The target is the molybdenum-pterin-binding protein MopB: MKPTLHVSPLEARTRFRIQVKHAVAIGPGKADVLQGIAETGSIAEAGRRLGMSYQRVWSLVQAMNRDFVEPLVTKQRGGSHGGGAELTPLGRRVLALYRDVEARAAAAVEAPLRELLTLIREDAGLDTDDEANDEPGEGAPGSSS

The starting design is an 89-residue minibinder: SLSLEEVEELFEEAKRQDGNLSPVELAMVLFSLYAKAGEWDLAEKENAFVQSKLSQSETFELSNSIEARFPDIFEPLMEAEAAAGAASD

Co-folded model of the target and the binder:
């Protein structure tokens, strides 16, 4: 008898932000931008994959280039079309460090987070608005609590 | 990459396609062209002008729509950029 497998369980994510004064130097959104640029060589394509406008990705890049000791993103060298973008060596290192922080933190909280998920209804949040805006950075004003 | 002369030609083409672009809309077109041409200082000046006139949500909406309004200008630039990135691994 048996069978039936159904229903994916709830998924949980941990999100970390590294704040300096009143700003987020790097968090999930900025790290996703770095990764998108590393994978595509293109601010435009990174934006499409992330659901961000070109100007939004551009502004996040400029903020990171101002906030870190050296630029993280630079224009792509060479004669290829469409002045693409690439990570600098520091940009690749910052992305790798941030992903390591994410992985270690997720591993450290895995067991209690799994238990917490069993206590949440499977139908919770089906019609909830986007209150998961947990990035305190610029560019998402008017997020509700 | 685009030269400044090519940027000017594409900018004039956008204006021919839509003669009713506001100053902020014109600046957003230039921002996109300059950024794709690798003229990052010029792109930042245009972006700063747009941000001086629009809220962040209005800037986001305009940025999303402006390139889609001129697909014959911007799609080839994005395709060339994506192809170059894929080829260089």
């Amino acid at each position: 008898m048996k069978p039936t497998l159904h229903v994916s369980p709830l998924e949980a994510r941990t999100r970390f932000r590294i704040q300096v004064k009143h700003a987020v130097a790097i968090g999930p959104g900025k790290a996703d931008v770095l990764q998108g640029i590393a994978e595509t060589g293109s601010i435009a394509e990174a934006g499409r994959r992330l659901g961000m406008s070109y100007q939004r990705v551009w502004s996040l890049v400029q903020a990171m280039n101002r906030d870190f000791v050296e630029p993280l993103v630079t224009k792509q060298r060479g004669g290829s079309h469409g002045g693409g973008a690439e990570l600098t060596p520091l940009g690749r290192r910052v992305l790798a460090l941030y992903r390591d922080v994410e992985a270690r933190a997720a591993a450290a909280v895995e067991a209690p987070l799994r238990e917490l998920l069993t206590l949440i209804r499977e139908d919770a949040g089906l019609d909830t608005d986007d209150e998961a805006n947990d990035e305190p950075g610029e560019g998402a004003p008017g997020s509700s609590s | 990459s685009l030269s400044l002369e090519e940027v000017e030609e594409l900018f004039e083409e956008a204006k021919r396609q839509d003669g009713n672009l506001s100053p902020v809309e014109l600046a957003m077109v230039l921002f996109s062209l300059y950024a794709k041409a690798g003229e990052w200082d010029l792109a930042e000046k245009e972006n700063a002008f747009v941000q001086s006139k629009l809220s962040q949500s209005e800037t986001f909406e305009l940025s999303n729509s402006i390139e889609a309004r001129f697909p014959d200008i911007f799609e080839p630039l994005m395709e060339a950029e994506a192809a170059a990135g894929a080829a260089s691994d």

The site on MopB spans helical residues Ala44, Tyr54, Gln55 and Trp58, a strand carrying Thr74 and Lys75, and loops bearing Ser42, Ser53 and Gly83. All structures and binding changes here are computed predictions, not measurements. Each candidate is built on the working design, the best so far, and compared with it.

## Candidate 1

Binder Ala35 rests against target Tyr54. What happens to binding with Ala35→Ile?

Predicted binding deteriorates, so alanine stays. No reliable bound arrangement emerges; perhaps the branched side chain lacks room.

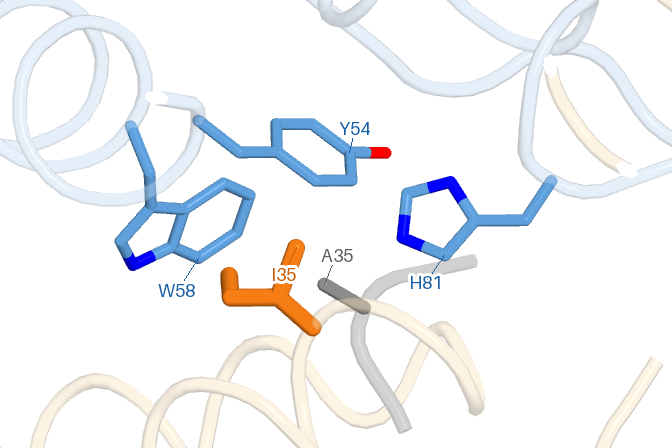
Ala35→Ile near target Tyr54, Trp58 and His81, with the old side chain gray, the new orange and target residues blue. Here and below, any dashes link polar atoms that lie close in one sampled model; the text counts only contacts that most of the models share.

## Candidate 2

Binder Lys36 touches target Tyr54 and shares a backbone hydrogen bond with Gly83. Binder Met78 meets target Ala44, while Ala84 grazes target Ser80 and His81. Do Lys36→Leu, Met78→Phe and Ala84→Val together leave binding better or worse?

Better, by prediction, and this becomes the working design. Leu36 and Phe78 both contact target Tyr54, and Val84 meets target Gly83. Nonpolar cover for the tyrosine ring may help, though this candidate isolates no single mutation.

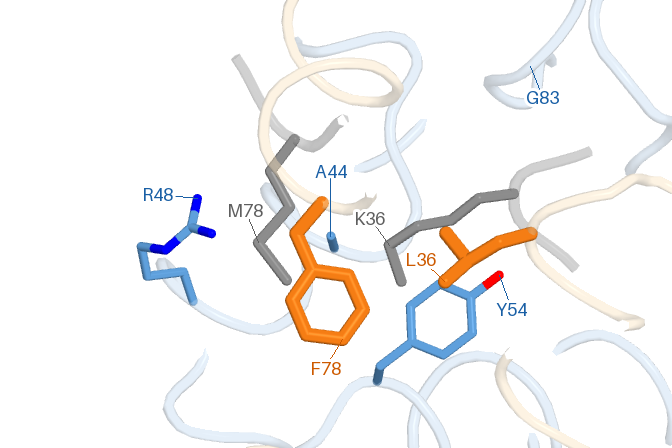
Lys36→Leu and Met78→Phe near target Ala44, Arg48, Tyr54 and Gly83.

## Candidate 3

Binder Ala86 brushes target Thr40. Does the Ala86→Gly candidate bind less or more avidly?

About equally, as modelled, and it is not kept. Glycine makes no steady contact, suggesting the methyl group contributes little.

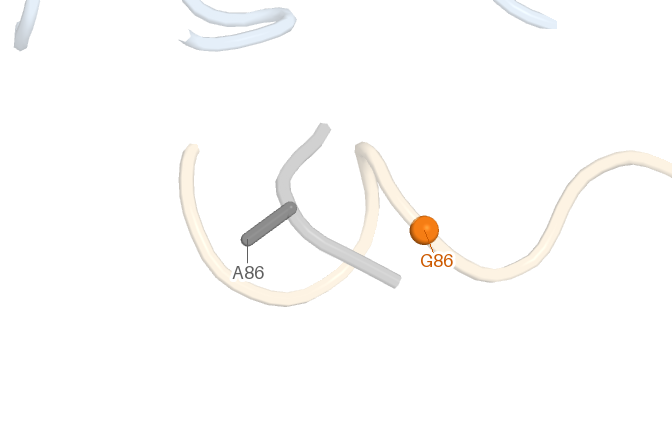
Ala86→Gly, with the old binder laid onto the new pose and no target residue close enough to draw.

## Candidate 4

Binder Phe78 touches target Ala44 and Tyr54, Val84 meets target Gly83, and Ser88 hydrogen-bonds to target Gln76. Is binding impaired by Phe78→Met, Val84→Glu and Ser88→Glu?

Yes, severely in the prediction, and all three are dropped. No convincing complex forms. Losing the ring or adding charges could be responsible.

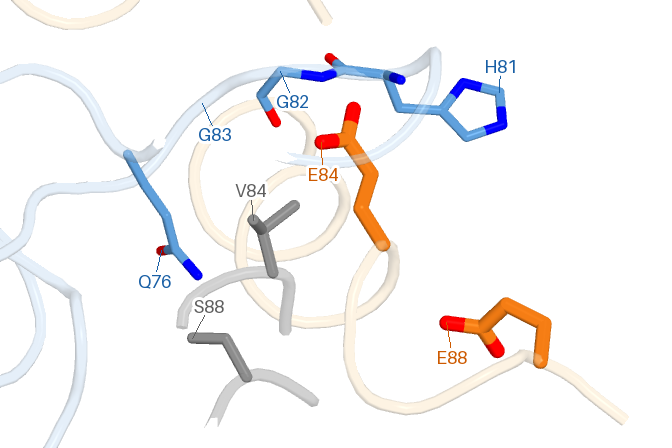
Val84→Glu and Ser88→Glu, laid onto the earlier pose near target Gln76, His81 and Gly83.

## Candidate 5

Binder Trp40 lies against target Ile43, Trp58, Thr74 and Lys75; Val84 meets target Gly83; Gly85 skims target Thr40, Gly41 and Gln76. Your verdict on Trp40→Glu, Val84→Glu and Gly85→Glu: tighter, looser or the same?

Far looser, as computed, so none is kept. The binder finds no dependable placement. Losing tryptophan's broad surface is a plausible cause, but so is Val84→Glu, shared with the previous candidate.

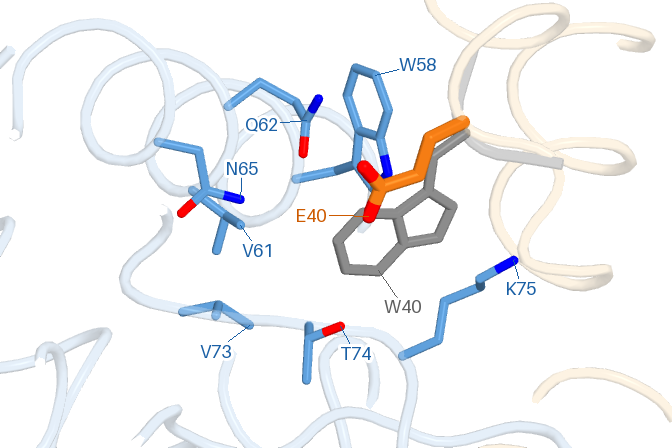
Trp40→Glu, laid onto the earlier pose near target Trp58, Thr74 and Lys75.

## Candidate 6

Binder Glu81 hydrogen-bonds to the target's Ser42 and its backbone at Ile43 and Ala44. Would Glu81→Ser hurt the binder's grip?

Yes, it is expected to weaken binding, so glutamate stays. Serine keeps only the Ser42 bond, suggesting that the backbone amides favor a carboxylate.

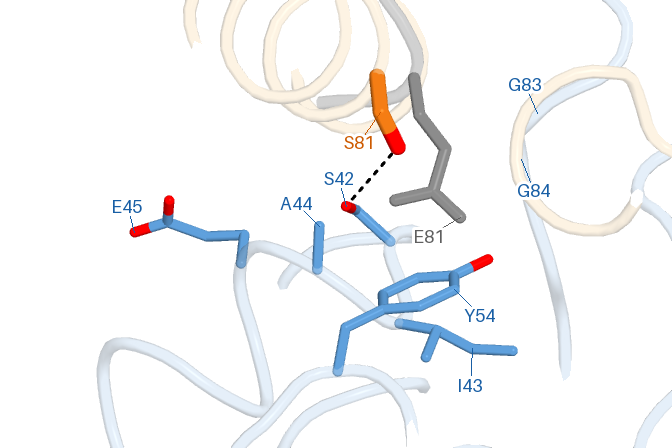
Glu81→Ser near target Ser42, Ile43 and Ala44.

## Candidate 7

Binder Val84 sits against target Gly83. What happens with Val84→Ala?

Predicted binding improves, and the working design adopts it. Alanine only grazes target Gln76, and the contacts do not explain the gain. Candidate 2's benefit therefore probably comes from Leu36, Phe78 or both.

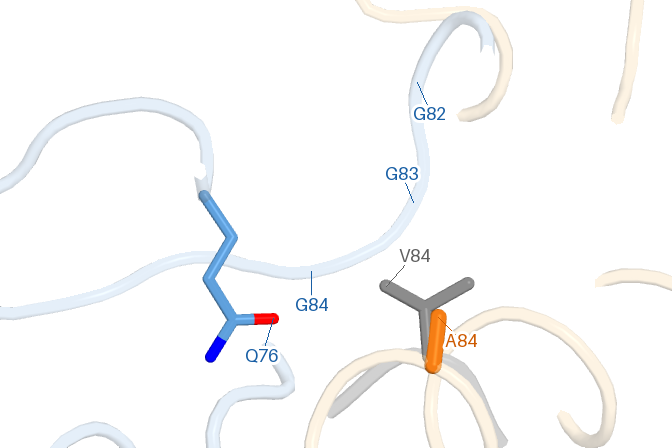
Val84→Ala near target Gln76 and Gly83.

## Candidate 8

Binder Ala82 hardly reaches target Thr40, Ser42 and Glu45. Does Ala82→Arg leave binding better or worse?

Neither; modelled binding looks about equal, and alanine stays. Arginine leans on target Glu45 without a salt bridge, perhaps too exposed to matter.

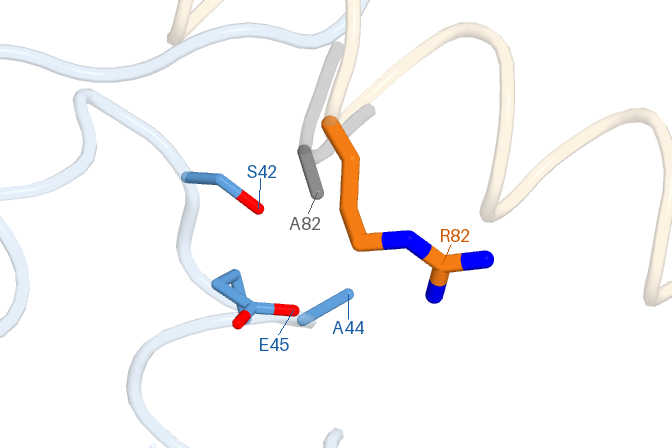
Ala82→Arg near target Ser42, Ala44 and Glu45.

## Candidate 9

Binder Thr59 lightly touches target Gln55. Would you say the Thr59→His candidate binds less or more avidly?

About equally, by prediction, so threonine remains. Histidine merely brushes target Gln55 and Ser59, suggesting a peripheral position.

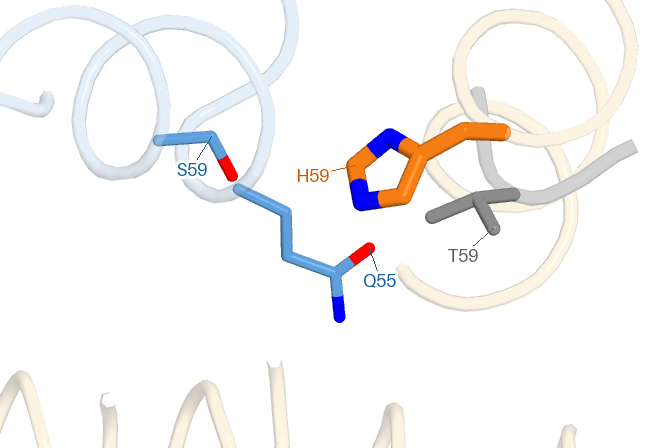
Thr59→His near target Gln55 and Ser59.

## Candidate 10

Binder Glu81 holds target Ser42, Ile43 and Ala44 through hydrogen bonds. Is binding impaired by Glu81→Asp?

No, predicted binding is preserved, though glutamate stays. Aspartate keeps those bonds and adds one to target Gly84's backbone, so a shorter carboxylate apparently suffices.

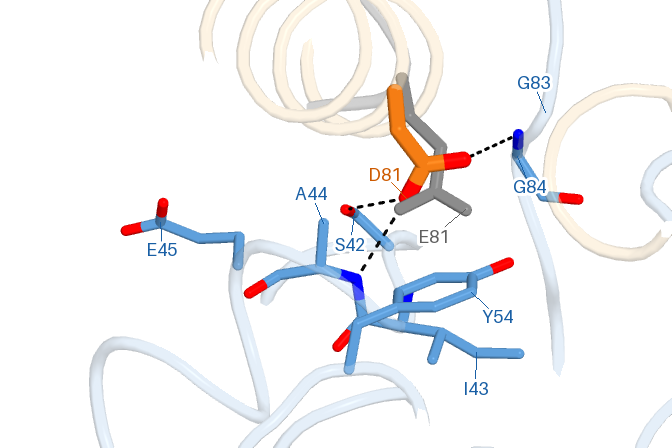
Glu81→Asp near target Ser42, Ile43, Ala44 and Gly84.

## Candidate 11

Binder Trp40 spans target Ile43, Trp58, Thr74 and Lys75. Is binding tighter, looser or the same with Trp40→Gln?

Looser, as modelled, and tryptophan stays. Glutamine hydrogen-bonds to target Gln62, which seems a poor exchange for the lost packing.

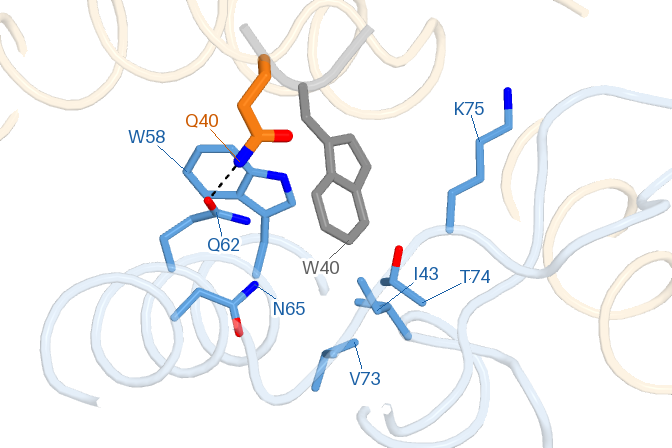
Trp40→Gln near target Trp58, Gln62, Thr74 and Lys75.

## Candidate 12

Binder Trp40 thus bridges the target's helices and strand. Would Trp40→His hurt the grip?

Yes, computed binding weakens, and histidine is set aside. Of the four target contacts it retains only Trp58, so its ring is probably too small.

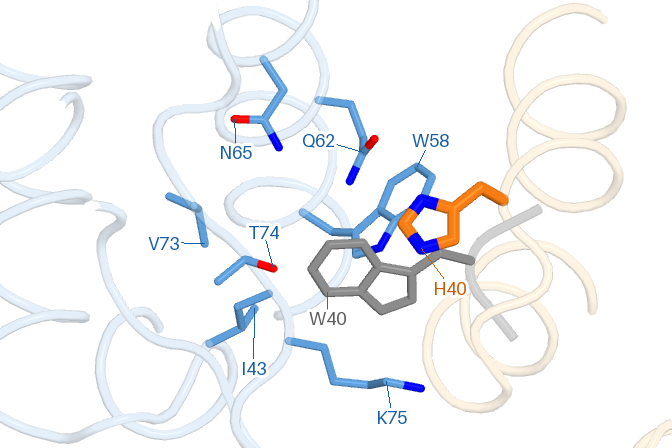
Trp40→His near target Ile43, Trp58, Thr74 and Lys75.

## Candidate 13

Binder Glu81 bonds to target Ser42, Ile43 and Ala44, where a helix begins. What happens with Glu81→Arg?

Predicted binding deteriorates sharply, so glutamate remains. No trustworthy pose appears. A helix's first backbone amides seek hydrogen-bond acceptors, and arginine, a bulky positive donor, likely suits them badly.

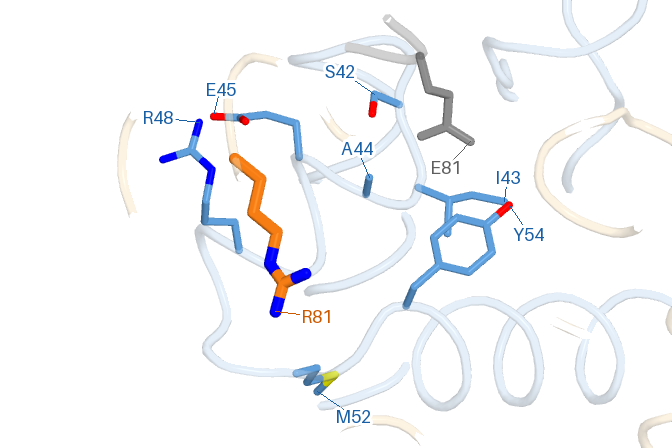
Glu81→Arg, laid onto the earlier pose near target Ser42, Ile43, Ala44 and Arg48.

## Candidate 14

Binder Ala82 skims target Thr40, Ser42 and Glu45. Is binding better or worse with Ala82→Leu?

Neither, by prediction, and alanine stays. Leucine settles against target Ser42 and Glu45, but as with arginine, extra contact here seems worth little.

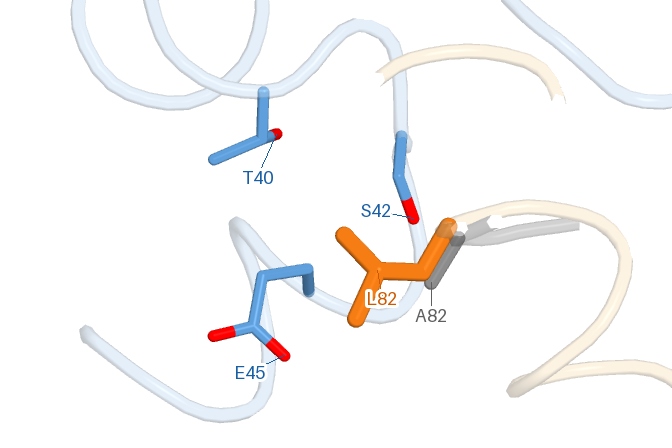
Ala82→Leu near target Thr40, Ser42 and Glu45.

## Candidate 15

Binder Met28 touches target Gln55, while binder Ala37 has no steady partner. Binder Glu67 meets the target's Ser53 and hydrogen-bonds to its backbone at Tyr54 and Gln55. With Met28→Ile, Ala37→Val and Glu67→Arg, does the candidate bind less or more avidly?

Far less avidly, as computed, and none carries forward. Ile28 and Arg67 lose steady contact, and Val37 grazes target Gly82. Removing another carboxylate from backbone amides may be costly, but the three effects cannot be separated.

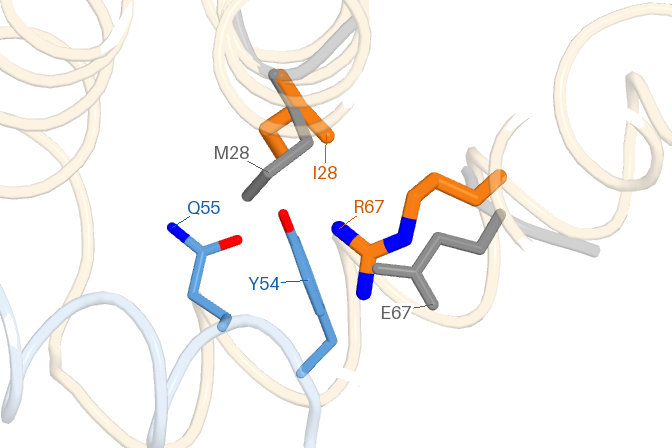
Glu67→Arg and Met28→Ile near target Tyr54 and Gln55, with the old binder laid onto the new pose.

## Candidate 16

Binder Ser63 hydrogen-bonds to target Ser53 and touches Gln55. Is binding impaired by Ser63→His?

No, modelled binding is preserved, and serine remains. Histidine bonds to Ser53 through its own backbone and meets target Gln55 and Arg56; gains and losses elsewhere may cancel.

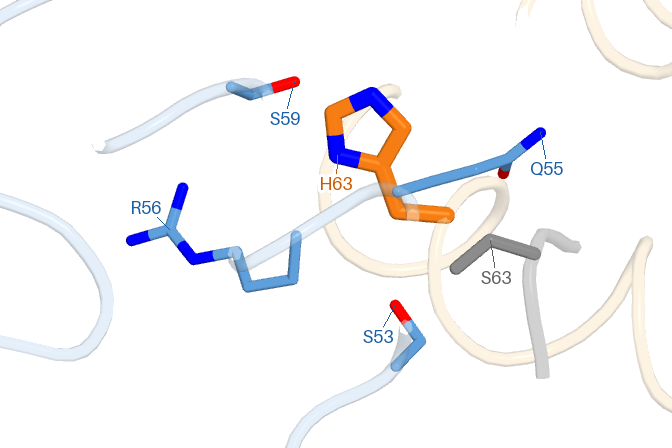
Ser63→His near target Ser53, Gln55 and Arg56.

## Candidate 17

Binder Ala43 rests on target Trp58. Your verdict on Ala43→Ile: tighter, looser or the same?

Looser, by prediction, so alanine stays. Isoleucine still touches Trp58, but the binder shifts and its Asn47 loses a hydrogen bond to target Gln55. The added bulk probably displaces the helix.

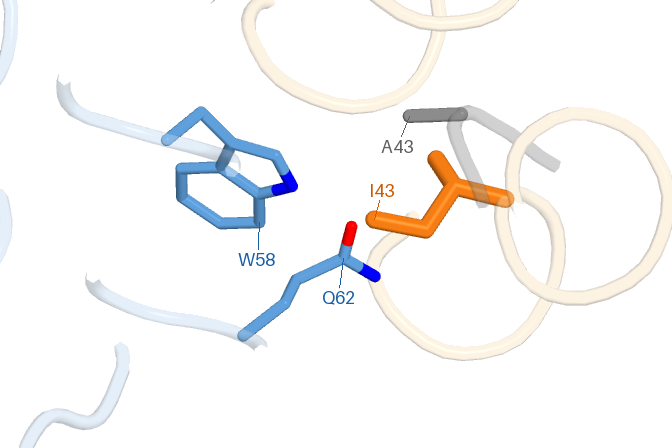
Ala43→Ile near target Trp58 and Gln62.

## Candidate 18

Binder Phe60 lies against target Arg56. Would Phe60→Asp hurt the grip?

No, it is predicted to improve it, and aspartate joins the working design. It forms a salt bridge with target Arg56 and a hydrogen bond to target Ser53, likely matching this polar patch better than a nonpolar ring does.

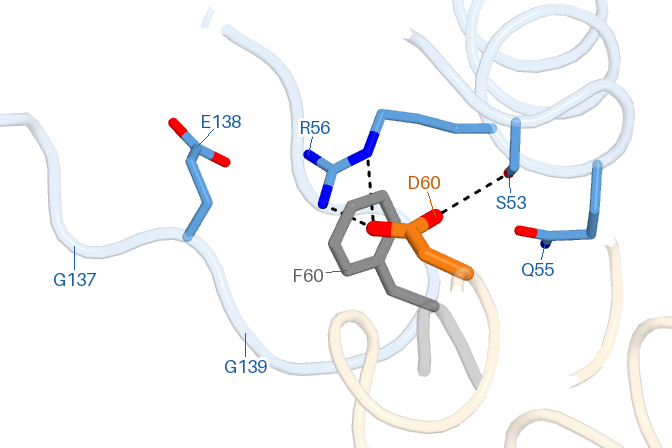
Phe60→Asp near target Ser53, Gln55 and Arg56.

## Candidate 19

In this working design, binder Glu81 still bonds to target Ser42, Ile43 and Ala44. What happens with Glu81→Asp now?

Predicted binding stays level, and glutamate is retained. Aspartate keeps the Ser42 bond and trades the other two for one to target Gly84's backbone, apparently an even exchange.

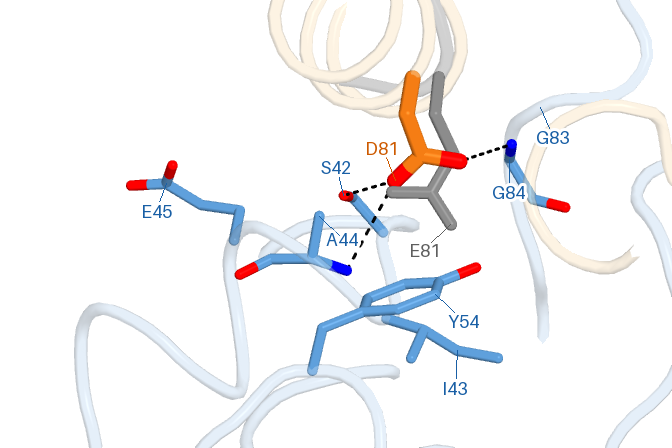
Glu81→Asp near target Ser42, Ile43, Ala44 and Gly84.

## What MopB wants

The best design carries Lys36→Leu, Met78→Phe and Phe60→Asp, and is predicted to bind far better than the start: SLSLEEVEELFEEAKRQDGNLSPVELAMVLFSLYALAGEWDLAEKENAFVQSKLSQSETDELSNSIEARFPDIFEPLFEAEAAAGAASD

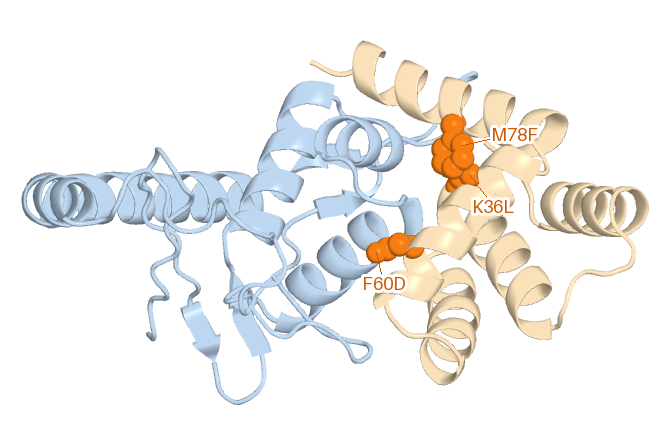
The final complex, with the target pale blue, the binder pale orange and side chains differing from the start as orange spheres.

The predictions favor a nonpolar core around target Tyr54 and Trp58. On the binder, that means a broad tryptophan at 40, small alanines at 35 and 43, and leucine at 36 with phenylalanine at 78, a pair whose separate contributions are unresolved.

Around that core they favor carboxylates: binder Asp60 facing target Ser53 and Arg56, and glutamate or aspartate at binder position 81 facing target Ser42 and the nearby backbone. Binder Glu67 may play a similar part, on weaker evidence.

Binder positions 59, 63, 82 and 86 tolerate the substitutions tried without predicted gain, and alanine outranks valine at 84. The predictions argue against isoleucine at 35 or 43, smaller polar residues at 40, and serine or especially arginine at 81.